# Maturing a nanobody against a magnesium transporter, one mutant at a time

The target is a magnesium transporter from Verrucomicrobiales, possibly a single domain of it: MPSLEAPSDKPYPFVYFITIKNNSNQKVKIFGRKWILTSKDGQKLVVEGEGVVGQFPEILAGEEFNYNSYHVISCDSQVGGAFFGETNNGIPIYTKIPSFELTIPKWA

The starting binder is a nanobody, numbered sequentially along the chain shown: EVQLVESGGGLVQAGGSLGLSCSASGLIDEILEVGWYRQAPGKQREFVARIWTGGITNYADTVKGRFTISRDNAKNTVYLQMNSLKPEDTAVYYCSSLTIDDRTYWGQGTLVTVSS

Predicted structure:
Amino acid sequence: MPSLEAPSDKPYPFVYFITIKNNSNQKVKIFGRKWILTSKDGQKLVVEGEGVVGQFPEILAGEEFNYNSYHVISCDSQVGGAFFGETNNGIPIYTKIPSFELTIPKWA
Amino acid sequence: EVQLVESGGGLVQAGGSLGLSCSASGLIDEILEVGWYRQAPGKQREFVARIWTGGITNYADTVKGRFTISRDNAKNTVYLQMNSLKPEDTAVYYCSSLTIDDRTYWGQGTLVTVSS
């Protein structure tokens, strides 16, 4: 571990804002999500479960669901994920979250 | 990449039960869902059941109430418990997995034969 600021053993929360847009012609219900946070040293943190922020959003055709949440990390991480659910007719769906990077500020 | 290995197939009499297992290895953290499909001779492969990473399950109408899909995360294994089996359930059963990278992986299949 470098002797510089922001050691890897300190928890650091990152807040993120998500928009889930329904581009289909049917109402969809979101059942859950999976997040994969990969640290620079290759360790993975998998965050998964039912629902989104304690809800099972039902999103009308052409509409969207917005929320914010956070992950606590101890070192710089690459983030990916997906949401999954189904249409009114029970057809399964999923949508991939574009990959992005979380960098812990060195002076924080 | 994900590797899937099915086991548990065999011969069973109508009305009986059989449990299938699907062991996953490789990049298992990237799995979004694990499913079972089956293909009877002369027919197209059909969906049987799936379990999403969060635990939500879906079943084909033809197996609802008779089949149960479940997961043991510690063993990276998905199970298909098949009860009240009928001759129409005879097929090669395939395990499948959808990963976060939008790729689908398949096992080699395991034969289930239900005799009348």

Nobody has measured binding here; both the structures and the effects described below are computed by a structure prediction model.

## 1. I31A and L32I

This mutant carries two neighboring edits in CDR1 of the nanobody: I to A at position 31 and L to I at position 32. In the starting design, I31 makes a hydrogen bond to the target's K34 through its backbone, while the side chain of L32 packs against the target's K34, A82 and Y94.

I31A with L32I likely disfavors complex formation, according to the model. Neither new residue settles into a placement the model trusts, so no new contacts can be read. One inference is that alanine gives up much of isoleucine's greasy bulk, but the pair can't be separated. The starting design remains the current lead.

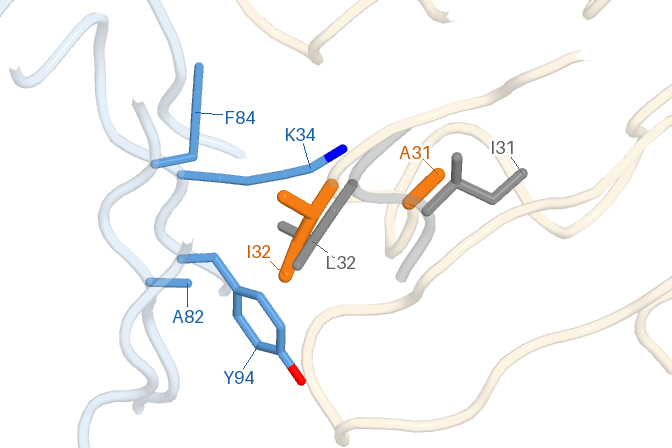
I31A and L32I in close-up, with the old side chains in gray, the new ones in orange, and the target's K34, A82, F84 and Y94 in blue. Here and below, any dashes link polar atoms that lie close in one sampled model; the discussion ignores those that don't recur across predictions.

## 2. E33D and G54V

Two edits arrive together: E to D at position 33 in CDR1, and G to V at position 54 in CDR2. E33 has no lasting contact with the target. G54 sits close to the target's G49, E50 and F84 but, lacking a side chain, makes only marginal contact.

Assuming the binder acquires E33D and G54V, the complex with the target is predicted to be more stable. V54 now packs against G49, E50 and F84, whereas D33 still finds no steady partner. The added aliphatic surface at 54 is a plausible reason, though this mutant alone can't divide the credit. Both edits are carried forward in the new current lead.

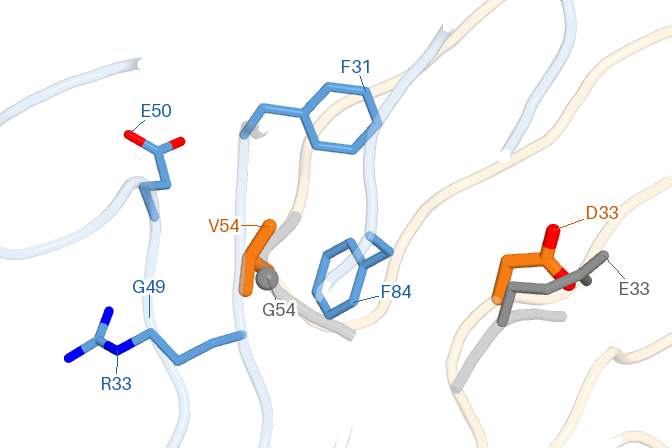
E33D and G54V in close-up, with the target's F31, R33, G49, E50 and F84.

## 3. I31L

The next edit is I to L at position 31 in CDR1. The isoleucine's recorded contact with the target is the hydrogen bond from its backbone to K34.

Predicted binding after I31L is about the same. L31 keeps that backbone hydrogen bond, and nearby the binder's E30 gains packing against I36 and its I100 gains packing against K34. Leucine and isoleucine are similar in size and greasiness, and the key contact doesn't depend on the side chain, which probably explains the tolerance. The edit isn't kept, and the current lead stands.

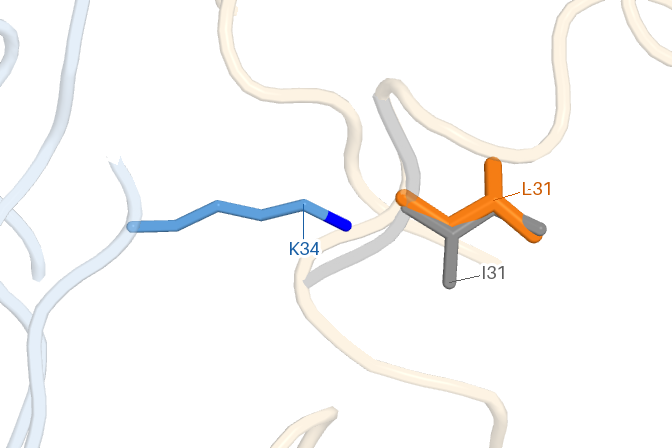
I31L in close-up, with the target's K34.

## 4. I31L and D102S

Here I to L at position 31 is paired with D to S at position 102 in CDR3. I31 offers its backbone hydrogen bond to the target's K34; D102 both hydrogen-bonds to and packs against the target's Y94.

Looking at I31L with D102S, the predicted binding verdict is neutral. L31 holds the backbone bond to K34, and S102 still hydrogen-bonds to Y94 and packs against it. Serine is smaller and uncharged but remains polar, so it can plausibly stand in for aspartate beside a tyrosine. Neither edit enters the current lead.

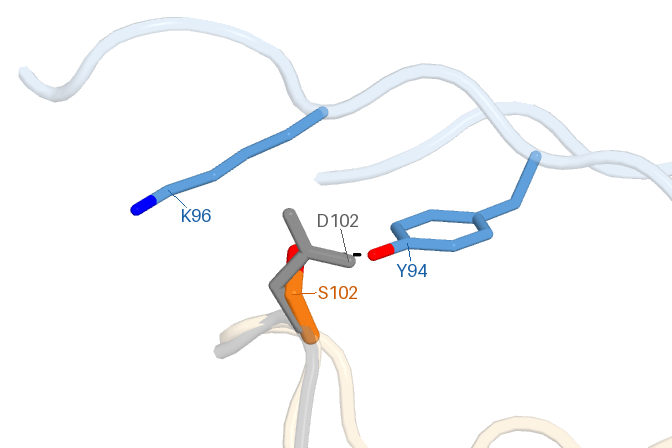
D102S in close-up, with the target's Y94 and K96.

## 5. N58R

This mutant changes N to R at position 58, at the far end of CDR2. The asparagine lies near the target's E86 but makes little of it.

Change: N58R. Predicted effect on the binder's hold on the target: tighter. R58 packs against E86 and forms a salt bridge with it. The surroundings shift too: the binder's R50 gains its own salt bridge with E86, W52 gains a hydrogen bond and packing there, and I56 gives up packing on E50. Placing a positive charge beside an acidic residue is the likely reason. R58 joins D33 and V54 in the current lead.

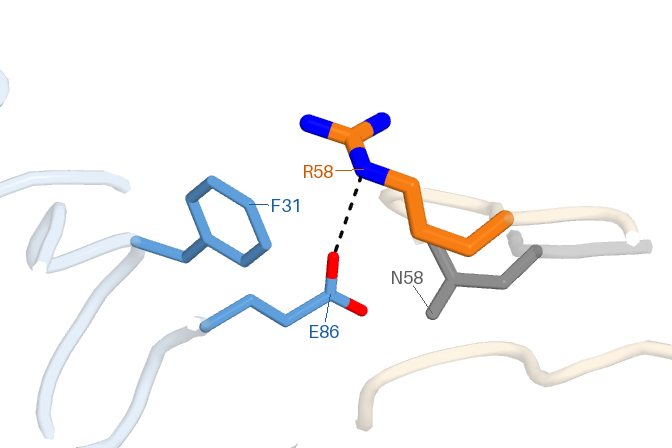
N58R in close-up, with the target's F31 and E86.

## 6. R58Q

The edit is R to Q at position 58 in CDR2, where the arginine packs against the target's E86 and pairs with its charge.

Variant R58Q is predicted to behave as a compromised binder. Q58 still reaches E86, but with a hydrogen bond in place of the salt bridge. Elsewhere, R50 loses both its salt bridge with E86 and its hydrogen bond to the backbone of G90, and W52 no longer packs against G85, while T53 gains packing on E48. Glutamine is polar but uncharged, so the lost attraction to E86 probably matters more than the hydrogen bond that replaces it. R58 stays in the current lead.

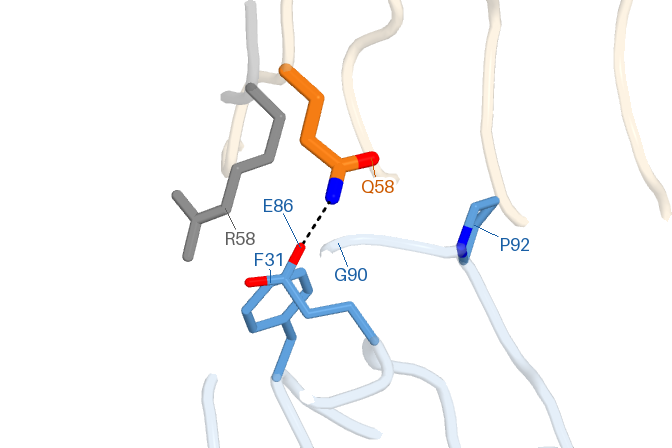
R58Q in close-up, with the target's F31, E86, G90 and P92.

## 7. I28V

At position 28 in CDR1, I becomes V. The isoleucine sits at the margin of the interface, only grazing the target's K34.

I28V likely leaves complex formation unaffected, in the model's estimate. V28 has the same marginal contact with K34. Swapping one aliphatic side chain for a slightly shorter one, at a place that contributes little contact, gives the interface little to respond to. The current lead keeps I28.

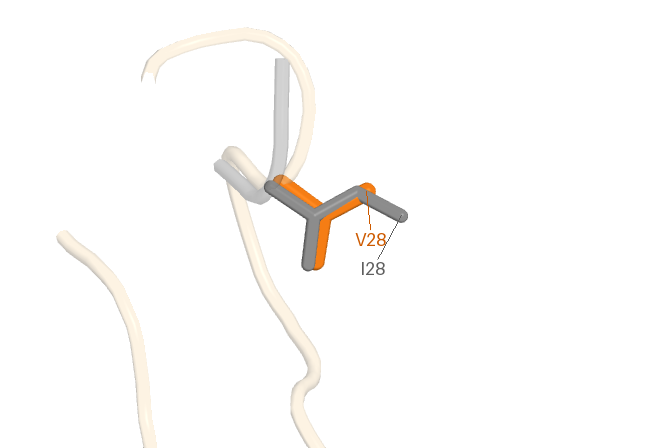
I28V in close-up, with no target residue near enough to be drawn.

## 8. V54G

This edit takes V to G at position 54 in CDR2, removing a side chain that packs against the target's G49, E50 and F84.

Assuming the binder acquires V54G, the complex with the target is predicted to be less stable. G54 keeps only faint contact with E50 and F84. The binder's L32 also stops packing on F84, and R50 loses its hydrogen bond to the backbone of G90. The missing aliphatic surface is the likely cause. Because this edit stands alone, it also supports a real contribution from V54 in the earlier double mutant, while leaving D33's share unknown. V54 stays in the current lead.

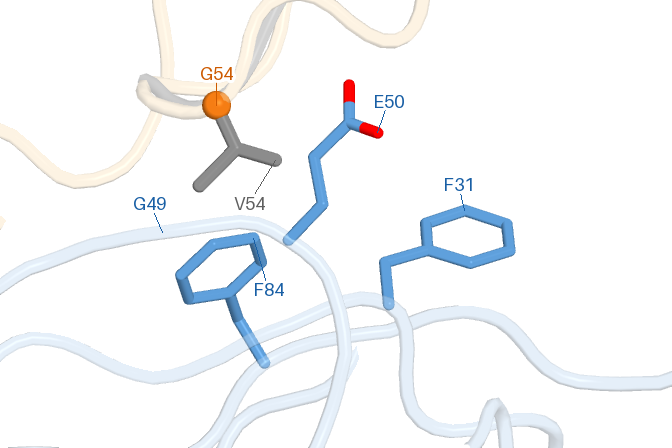
V54G in close-up, with the target's F31, G49, E50 and F84.

## 9. L98V

The edit is L to V at position 98 in CDR3, where the leucine packs against the target's Y94.

Predicted binding after L98V is stronger. V98 still packs against Y94. Around it, the binder's D33 gains a hydrogen bond to Y94 and packing against it, and E30 packs on I36. On the other side of the ledger, R50 loses its salt bridge with E86 and its hydrogen bond to the backbone of G90, and W52 loses its hydrogen bond to E86. With gains and losses both present, the contacts don't settle the matter; the smaller valine may simply suit the space beside Y94 better. V98 is carried forward with D33, V54 and R58.

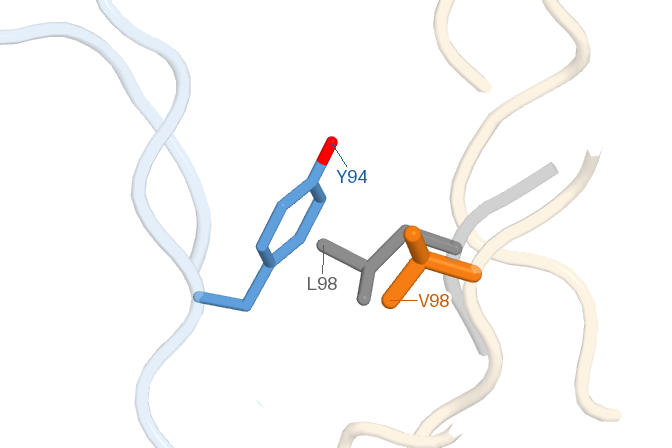
L98V in close-up, with the target's Y94.

## 10. R50F

Here R becomes F at position 50 in CDR2. In the current lead, the arginine packs against the target's P92.

Looking at R50F, the predicted binding verdict is unfavorable. F50 also packs on P92, so that contact survives. The binder's I56 gains packing on E50, but R58 no longer packs against E86. The edit removes a positive charge from the neighborhood of the acidic E86, which may be part of the cost, though the contacts explain the result only partly. R50 remains in the current lead.

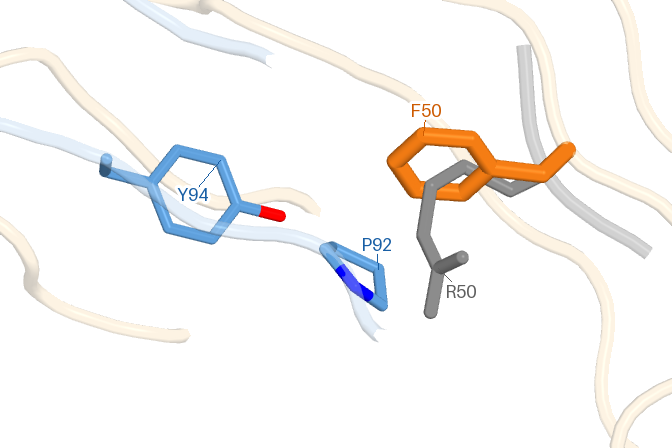
R50F in close-up, with the target's P92 and Y94.

## 11. V54I

The edit is V to I at position 54 in CDR2. The valine packs against the target's G49, E50 and F84.

Change: V54I. Predicted effect on the binder's hold on the target: neither tighter nor looser. I54 keeps all three contacts and adds packing on F31. The extra carbon evidently fits, but the valine probably already supplies most of the useful aliphatic surface. The current lead keeps V54.

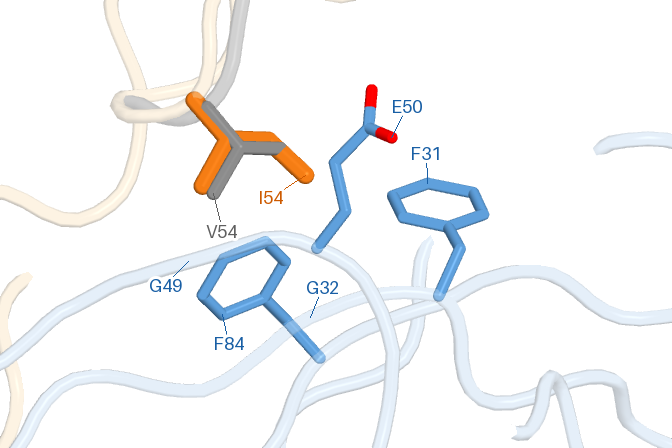
V54I in close-up, with the target's F31, G32, G49, E50 and F84.

## 12. I100T

At position 100 in CDR3, I becomes T. The isoleucine packs against four target residues: K34, I36, G81 and A82.

Variant I100T is predicted to behave as a binder equivalent to the current lead. T100 packs against the same four residues, although the binder's T53 loses its hydrogen bond to K34. Threonine is more polar but still branched and of moderate size, which may be enough to preserve the packing. The current lead retains I100.

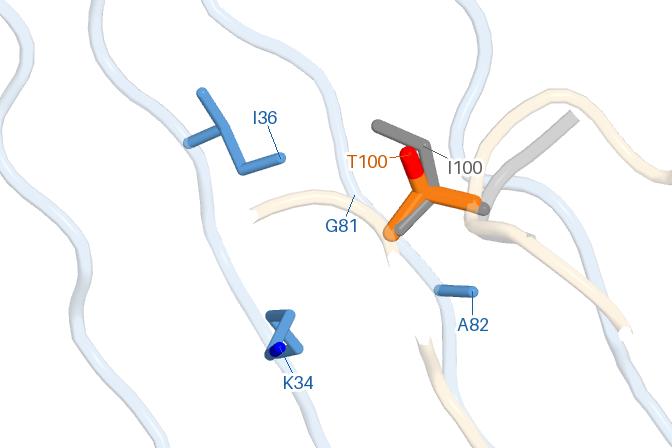
I100T in close-up, with the target's K34, I36, G81 and A82.

## 13. V54S and R58N

Two CDR2 edits are combined: V to S at position 54 and R to N at position 58. V54 packs against the target's G49, E50 and F84; R58 packs against E86 and forms a salt bridge with it.

V54S with R58N likely disfavors complex formation, by the model's reckoning. S54 still packs on E50 and F84 but not G49, and N58 only skims F31 and E86. The pair trades away aliphatic surface and a positive charge together, so the loss can't be apportioned between them here. Both old residues stay in the current lead.

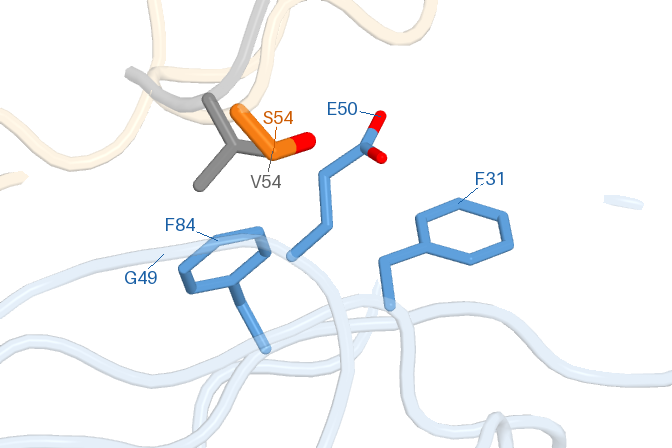
V54S in close-up, with the target's F31, G49, E50 and F84.

## 14. V54G and R58N

This mutant joins V to G at position 54 with R to N at position 58. The residues being replaced are the valine packed on the target's G49, E50 and F84, and the arginine paired with E86.

Assuming the binder acquires V54G and R58N, the complex with the target is predicted to be less stable. G54 and N58 retain only glancing contacts, and the salt bridge is gone; the binder's I56 gains packing on the target's F56. Losing both greasy surface and charge is a reasonable explanation for the pair. The current lead is unchanged.

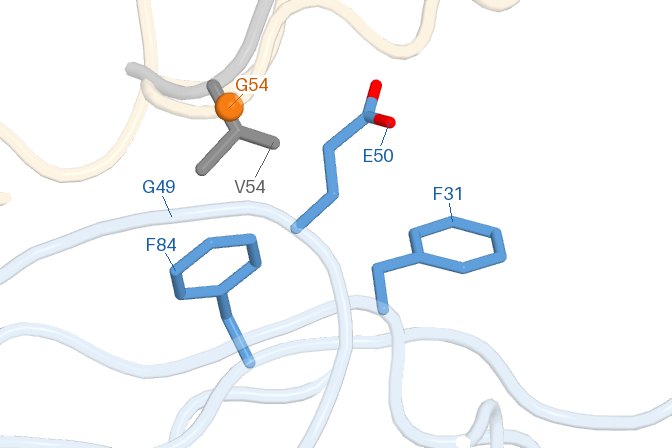
V54G in close-up, with the target's F31, G49, E50 and F84.

## 15. D33L and D102N

The edits are D to L at position 33 in CDR1 and D to N at position 102 in CDR3. D33 hydrogen-bonds to and packs against the target's Y94, while D102 has only slight contact with that tyrosine.

Predicted binding after D33L and D102N is about the same. L33 keeps the packing on Y94 without the hydrogen bond, and N102 now packs there too. R50 regains its salt bridge with E86 and its hydrogen bond to the backbone of G90, W52 regains its hydrogen bond to E86, and T53 loses its own to K34. These changes may offset one another. The current lead keeps both aspartates.

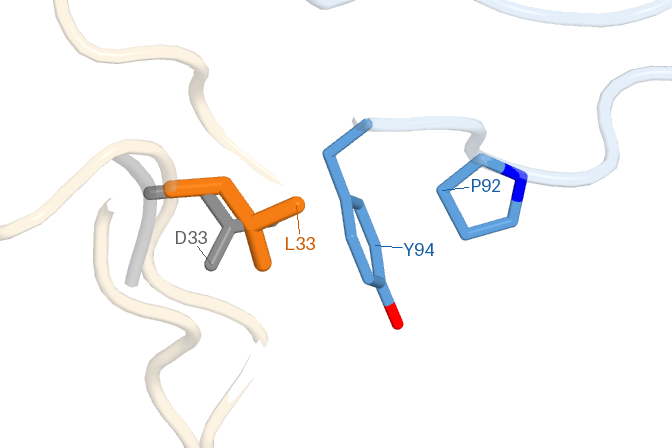
D33L in close-up, with the target's P92 and Y94.

## 16. T53H

At position 53 in CDR2, T becomes H. The threonine hydrogen-bonds to the target's K34 and E48 and packs against K34 and F84.

Looking at T53H, the predicted binding verdict is unfavorable. H53 packs on K34 and E48 and keeps the hydrogen bond to E48, but loses the one to K34 and the packing on F84. The bulkier aromatic ring of histidine probably fits this spot less well. T53 remains in the current lead.

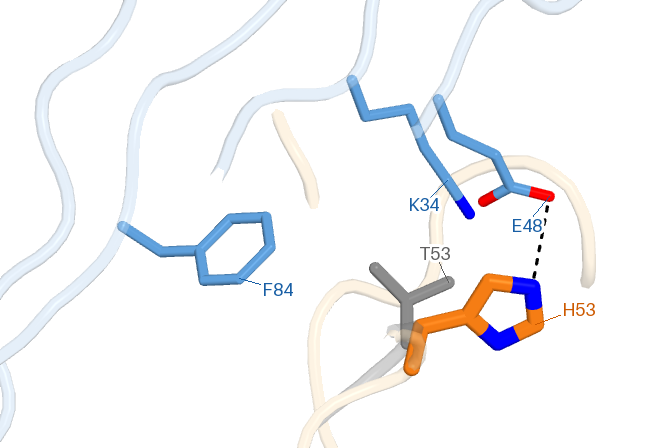
T53H in close-up, with the target's K34, E48 and F84.

## 17. T53I

The edit is T to I at position 53, the same CDR2 threonine, with its hydrogen bonds to the target's K34 and E48 and its packing on K34 and F84.

Change: T53I. Predicted effect on the binder's hold on the target: neither tighter nor looser. I53 makes neither hydrogen bond but packs on K34, E48 and F84. Aliphatic packing may compensate for the lost polar contacts, and contact with F84 is what this variant keeps and histidine loses. The edit isn't adopted.

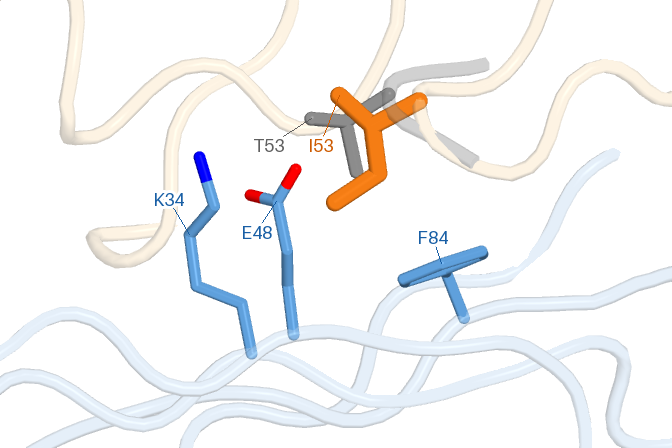
T53I in close-up, with the target's K34, E48 and F84.

## The final design

The best design combines E33D, G54V, N58R and L98V, and is predicted to bind far better than the starting nanobody: EVQLVESGGGLVQAGGSLGLSCSASGLIDEILDVGWYRQAPGKQREFVARIWTVGITRYADTVKGRFTISRDNAKNTVYLQMNSLKPEDTAVYYCSSVTIDDRTYWGQGTLVTVSS

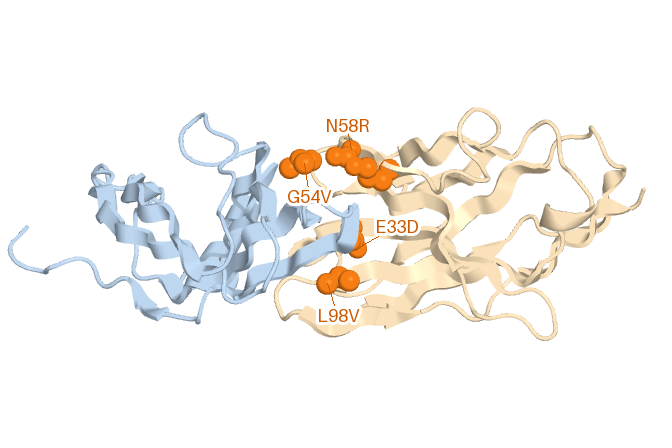
The whole final complex, with the target in pale blue, the binder in pale orange, and the side chains that differ from the start as orange spheres.

## What this target wants from a binder

The predictions favor a binder that meets this strand surface with greasy packing in the middle and positive charge near E86. At position 58, arginine is the clearest preference: it improves on asparagine, and glutamine, though still able to hydrogen-bond, falls short. Position 50 also favors arginine over phenylalanine, even though both pack on P92.

Position 54 needs an aliphatic side chain against G49, E50 and F84. Valine and isoleucine are predicted to serve equally well, while glycine is worse by itself; serine was seen only alongside the loss of R58, so its own cost is uncertain. Position 53 accepts threonine or isoleucine but not histidine, which suggests that a compact side chain packing on F84 matters more than any particular hydrogen bond.

Next to Y94, valine is favored over leucine at position 98, for reasons the contacts leave open. Position 33 is less clear: aspartate arrived together with V54, and leucine was tolerated when paired with D102N. Position 102 accepts serine or asparagine, each tested only in a pair.

Position 31 contributes a backbone hydrogen bond to K34 and tolerates leucine; alanine there was tested only with L32I, a pair best avoided. Positions 28 and 100 accept the conservative changes tried. Above all, the predictions advise against giving up the charge at 58 or the aliphatic surface at 54.